# Designing a nanobody against a Colletotrichum secreted protein

Our target is a secreted protein from the Colletotrichum orbiculare species complex.

Target sequence: MRITTALSALSIVSGAFAGCFTSGEESHPTEANIYFHIWRGCQSWFRPDYKPFESRSICLFDRTGQRWDLVVTHEENQDNALVDRHCYYGLAEQAQCKFGGERRVGPFTFRADPQSGDCPEDVPGVQVVDASGEALAEFDEDVVTASSTEEAT

Starting nanobody, numbered sequentially along the chain: QVQLQESGGGLVQAGGSLRLSCAASGRTLYALDVGWFRQAPGKEREFVAAILFFDDETKYVDSVKGRFTISRDNSKNTVYLEMNSLKPEDTAVYYCGAPGPGAYDIEEPSEDDYWGQGTQVTVSS

Every structure here is computed, and each change is judged by how a model rates the predicted interface, not by measurement.

## Round 1

We begin in CDR2 with F53W. Phe53 rests against the target's Tyr35, Tyr88 and Phe139.

The variant is predicted to bind more weakly than the starting design, which remains the current lead. The model cannot place it reliably. Tryptophan is also aromatic, but its larger ring may fit poorly with the surrounding loops as they stand.

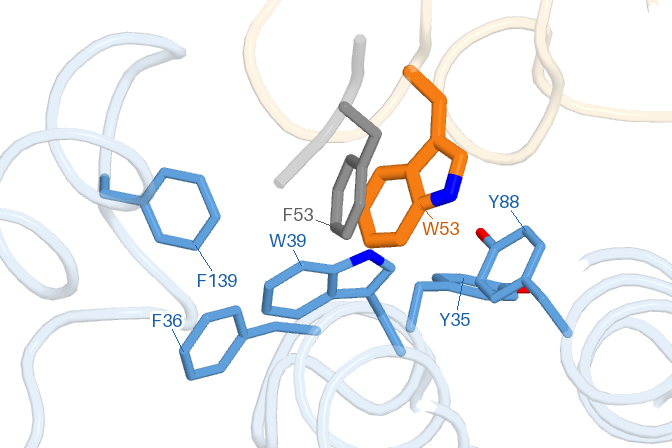
F53W near the target's Tyr35, Tyr88 and Phe139, with the old side chain gray, the new one orange and target residues blue. Only one of the repeated predictions is pictured each time, with dashes for its possible hydrogen bonds; the text counts only contacts that most of the models share.

## Round 2

Next door, L52A shortens a leucine that only grazes the target's Arg85.

This scores below the current lead, with an uncertain pose. So faint a contact hardly explains the drop; perhaps leucine supports CDR2 itself.

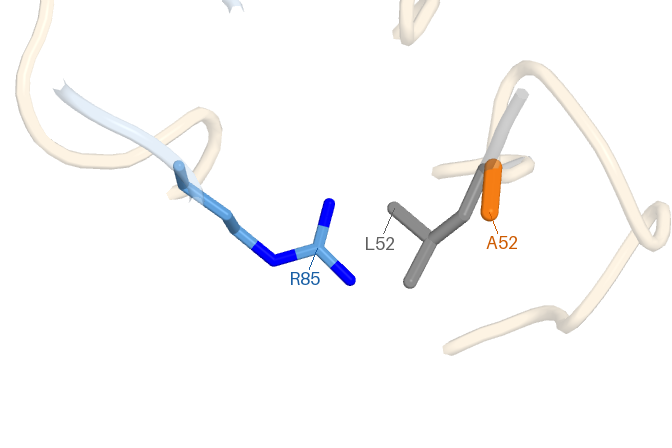
L52A, overlaid on the earlier pose, beside the target's Arg85.

## Round 3

Now to CDR3 and P101G. Pro101 lies against the target's Glu93, Arg103 and Val105.

Predicted binding is worse, and no dependable pose emerges. Glycine removes the ring and frees the backbone, so we plausibly lose both packing and loop shape.

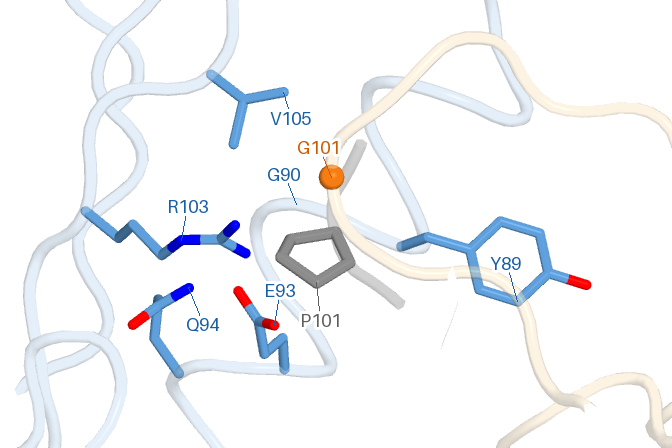
P101G near the target's Glu93, Arg103 and Val105.

## Round 4

Here we combine Y30S, A31P, L52Y and F53S. In CDR1, Tyr30 has no lasting contact, while Ala31 touches the target's Tyr35 and hydrogen-bonds through its backbone to Tyr88. Leu52 and Phe53 sit as before.

The combination scores below the current lead and lacks a reliable pose. Losing the aromatic ring at 53 is a reasonable suspect, but we cannot separate the replacements.

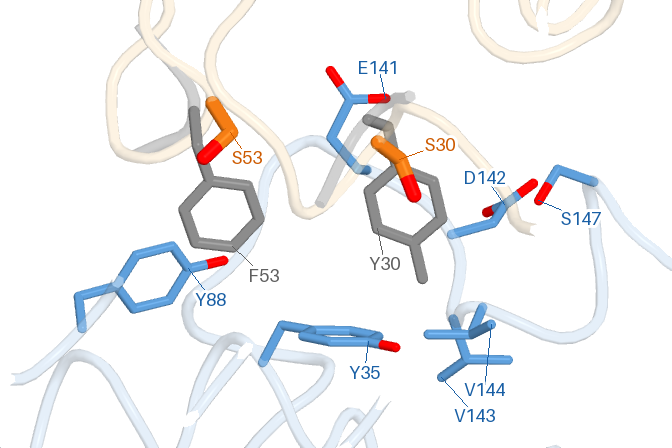
F53S and Y30S, overlaid on the earlier pose, near the target's Tyr35, Tyr88 and Asp142.

## Round 5

What about A31P alone, at that contact with the target's Tyr35 and Tyr88?

It is predicted to bind more tightly and becomes the current lead. Pro31 keeps both the packing and the backbone hydrogen bond. With those unchanged, the benefit may come from proline holding CDR1 in a suitable shape.

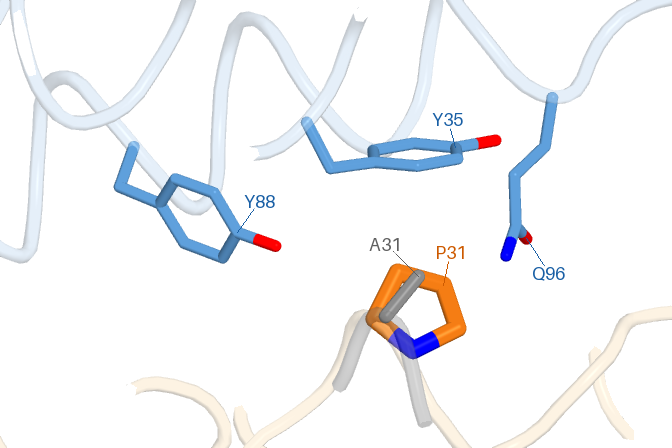
A31P among the target's Tyr35, Tyr88 and Gln96.

## Round 6

Next come Y30T, P31L and P101H. Tyr30 now hydrogen-bonds to the target's Glu138 and packs against it and Phe139. Pro31 sits as just described, and Pro101 has added a backbone hydrogen bond to the target's His86.

This variant is predicted to bind much worse, and its position is unresolved. Removing both prolines may loosen both loops, although the lost tyrosine could matter too.

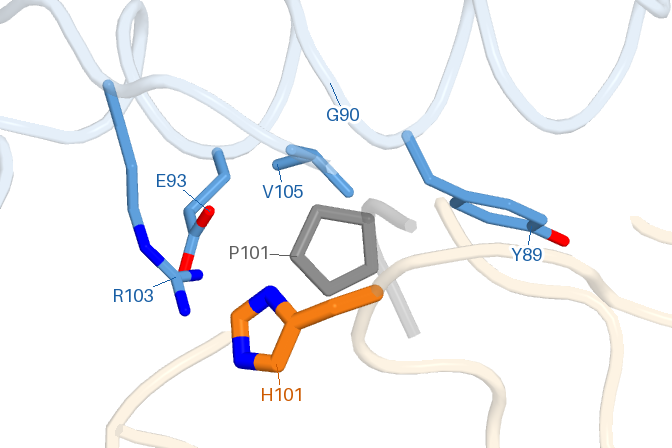
P101H near the target's Glu93, Arg103 and Val105.

## Round 7

We pair F53D with P101V. Phe53 nestles among the target's Tyr35, Phe36, Tyr88 and Phe139, while Pro101 still meets His86, Glu93, Arg103 and Val105.

The pair scores far below the current lead, without a trustworthy pose. Burying charged aspartate among aromatic rings is probably costly, and valine lacks proline's backbone constraint.

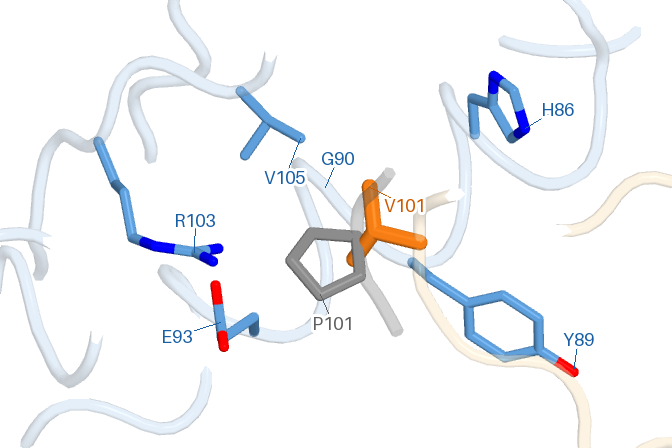
P101V near the target's His86, Glu93, Arg103 and Val105.

## Round 8

Back in CDR1, we try R27K and D33G. Arg27 leans on the target's Gln96. Asp33 forms a salt bridge with the target's Arg85, and both packs against and hydrogen-bonds to Tyr89.

Predicted binding is much weaker, and the model settles on no clear arrangement. Lysine preserves the charge, whereas glycine removes all of aspartate's side-chain interactions, making D33G the likelier, though unproven, cause.

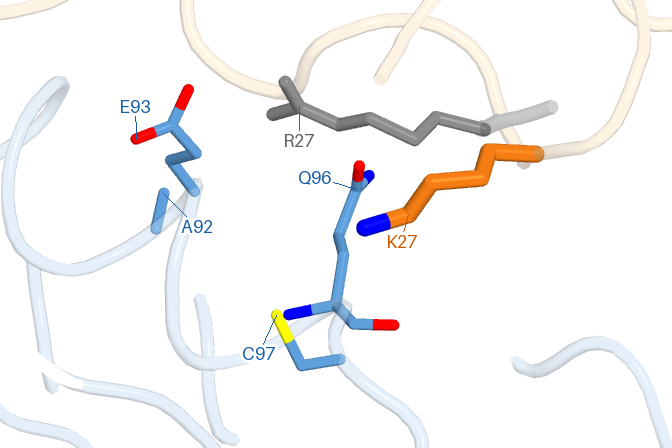
R27K, overlaid on the earlier pose, near the target's Glu93, Gln96 and Cys97.

## Round 9

This round combines T28V, L52E, P101L and G102K. Thr28 hydrogen-bonds to the target's Gln96, and Leu52 brushes Arg85. Pro101 holds its usual site, with Gly102 just reaching the target's His86 and Val105.

The design scores far below the current lead and cannot be placed with confidence. Larger side chains at 101 and 102 might crowd the interface, but the other replacements could contribute.

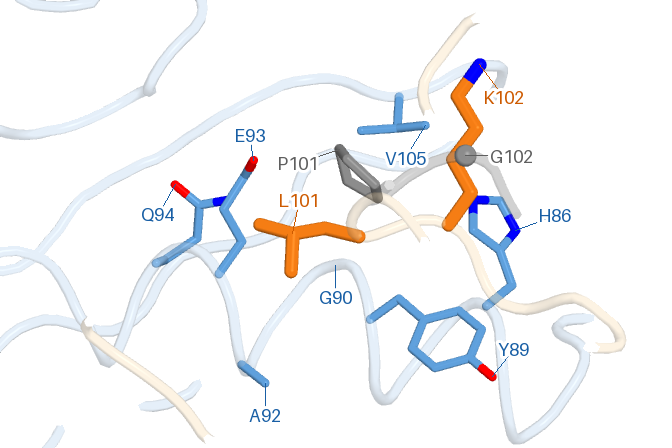
P101L and G102K, overlaid on the earlier pose, near the target's His86, Glu93 and Val105.

## Round 10

Now consider T28P with Y104V. Thr28 makes those hydrogen bonds to the target's Gln96, and Tyr104, in CDR3, covers the target's Val83 and His86.

Together they are predicted to bind better, so both enter the current lead. Pro28 has no steady contact, Val104 retains only His86, and the binder's Asp112 regains a salt bridge with the target's Arg103. The replaced positions touch less, so the gain may reflect how the loops settle.

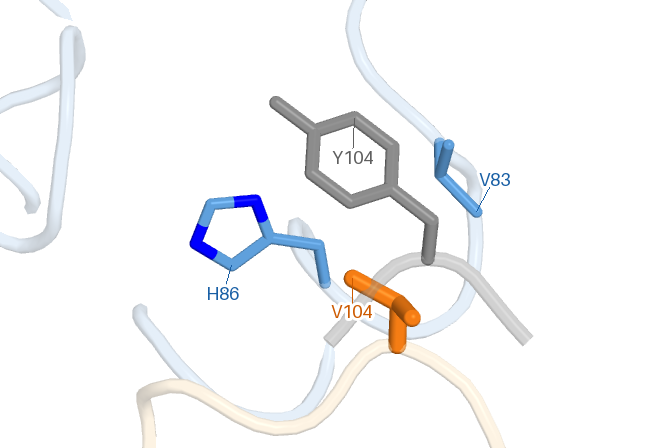
Y104V beside the target's Val83 and His86.

## Round 11

Staying in CDR3, we make P101L and V104T. Pro101 packs against the target's Glu93, Arg103 and Val105, and Val104 against His86.

The variant is predicted to bind much more weakly, with no reliable pose. Threonine adds polarity at a packing contact, and every design lacking Pro101 has fared worse, suggesting that its ring matters.

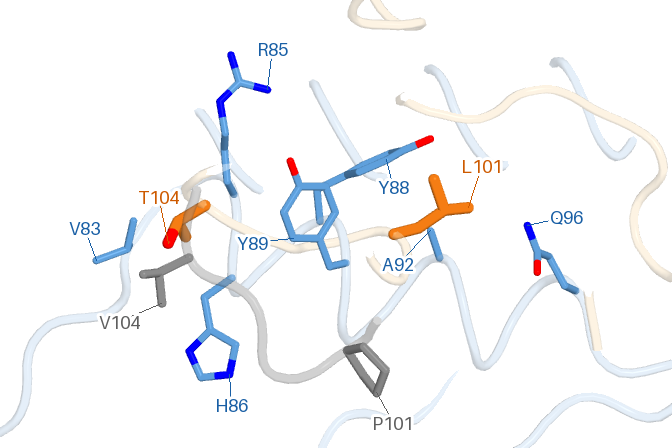
P101L and V104T, overlaid on the earlier pose, near the target's Val83, His86 and Tyr89.

## Round 12

We change all three loops with L32R, F53W, F54Y and I106F. Leu32 skims the target's Gln96, and Ile106 its Tyr89. Phe53 contacts the target's Tyr35, Phe36 and Tyr88, and Phe54 its Phe36 and Trp39.

This set scores above the current lead and takes its place. Arg32 forms a salt bridge with the target's Glu93 and a hydrogen bond to Gln96. Trp53 extends to the target's Trp39, Tyr54 keeps its predecessor's partners, and Phe106 packs against Arg85. The binder's Arg27 also pairs with the target's Glu93, though Pro101 loses Arg103.

Charge pairing and broader aromatic packing may both help. Remember that F53W alone scored below the starting design, so its value may depend on its neighbors.

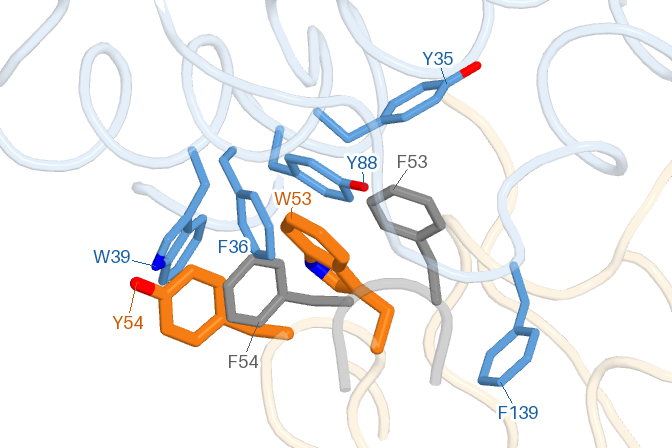
F53W and F54Y among the target's Tyr35, Phe36, Trp39, Tyr88 and Phe139.

## Round 13

Next are Y30W, P31S, W53R and G102T. Tyr30 now hydrogen-bonds to the target's Asn33, and Pro31 contacts Tyr35, Tyr88 and Gln96. Trp53 occupies the aromatic patch, while Gly102 grazes the target's His86 and Val105.

Predicted binding is far worse, and the pose is uncertain. A charge in the aromatic patch and a looser CDR1 are both plausible causes.

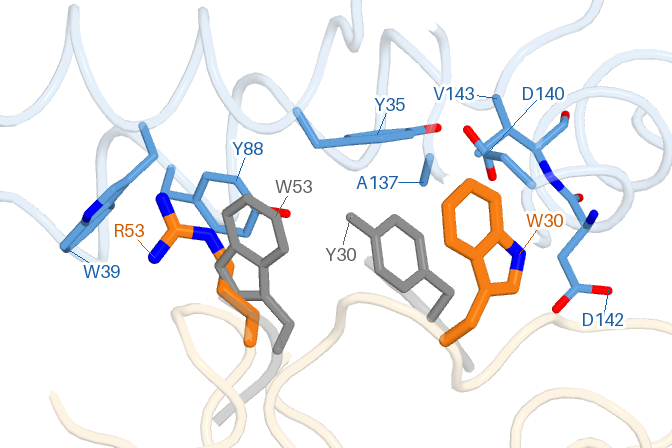
W53R and Y30W, overlaid on the earlier pose, near the target's Tyr35, Trp39 and Tyr88.

## Round 14

We turn to R27Y, Y30R and G102S. Arg27 pairs with the target's Glu93 and touches Gln96. Tyr30 and Gly102 start from the contacts we just saw.

The result is predicted to bind more tightly and becomes the current lead. Tyr27 packs against the target's Phe17, Arg30 against Phe139, and Ser102 remains a glancing contact. The binder's Val2 and Arg32 also reach Phe17, and Trp53 reaches Phe139. This added hydrophobic packing may outweigh the lost salt bridge, though no single replacement can claim the credit.

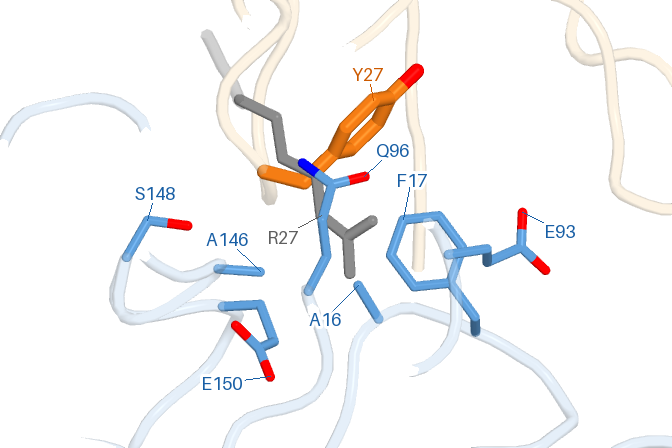
R27Y near the target's Ala16, Phe17, Glu93 and Gln96.

## Round 15

Here P31I stands alone. Pro31 packs against the target's Tyr35 and Gln96, with its backbone hydrogen bond to Tyr88.

Isoleucine scores below the current lead. It keeps those contacts, but the binder's Pro28 loses a backbone hydrogen bond to the target's Gln96, Arg32 loses Phe17, and Trp53 loses Phe36. That fits the idea that proline positions its neighbors.

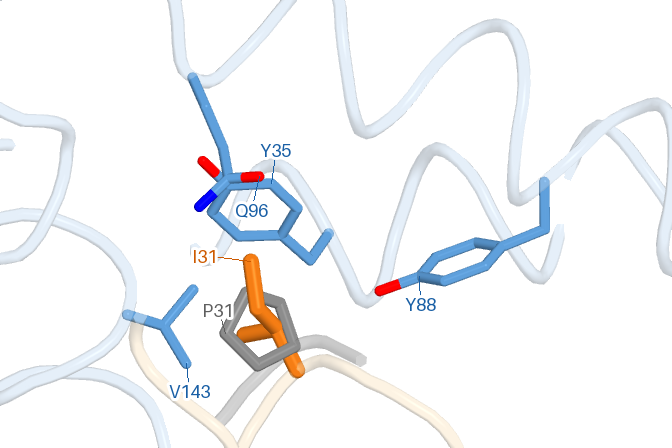
P31I among the target's Tyr35, Tyr88 and Gln96.

## Round 16

We combine Y27R, P31G, Y54F and A103S. Tyr27 rests on the target's Phe17, Pro31 on Tyr35 and Gln96, Tyr54 on Phe36 and Trp39, and Ala103 on Tyr89.

The variant is predicted to bind much worse, with no convincing pose. Losing the tyrosine against the target's Phe17 and making CDR1 more flexible could each contribute.

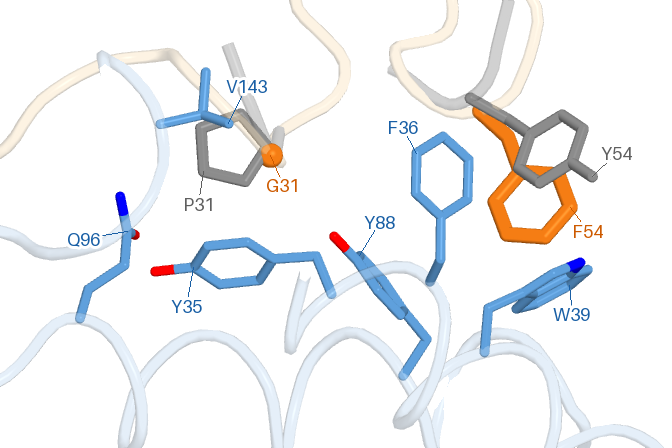
Y54F and P31G, overlaid on the earlier pose, near the target's Tyr35, Phe36, Trp39 and Tyr88.

## What this target wants

The best design comes from round 14 and carries the replacements from rounds 5, 10 and 12 too. It scores far above the start, with a confidently modelled interface.

Final sequence: QVQLQESGGGLVQAGGSLRLSCAASGYPLRPRDVGWFRQAPGKEREFVAAILWYDDETKYVDSVKGRFTISRDNSKNTVYLEMNSLKPEDTAVYYCGAPGPSAVDFEEPSEDDYWGQGTQVTVSS

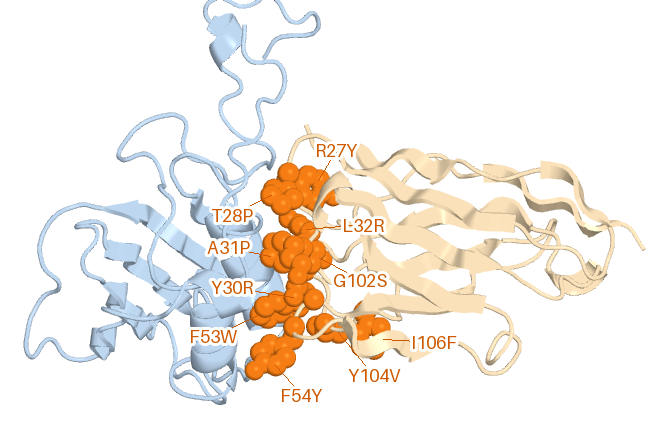
The final complex, with the target pale blue, the binder pale orange and side chains that differ from the start as orange spheres.

The predictions favor aromatic binder residues at 53 and 54, against the helical patch around the target's Tyr35, Phe36, Trp39 and Tyr88. They also favor a tyrosine at 27 against the target's Phe17, though that was only seen alongside other changes. The clearest single-replacement evidence supports prolines at 31 and 101.

Around this packing, the best model matches charges: the binder's Arg32 with the target's Glu93, Asp105 with Arg85, and Asp112 with Arg103. The binder's Asp33 hydrogen-bonds to the target's Tyr89, where Pro99 and Ala103 also pack.

The predictions argue against replacing either key proline or trimming Leu52 to alanine. More tentatively, since these changes came in groups, they disfavor small polar or charged residues at 53 and stripping the side chain from Asp33.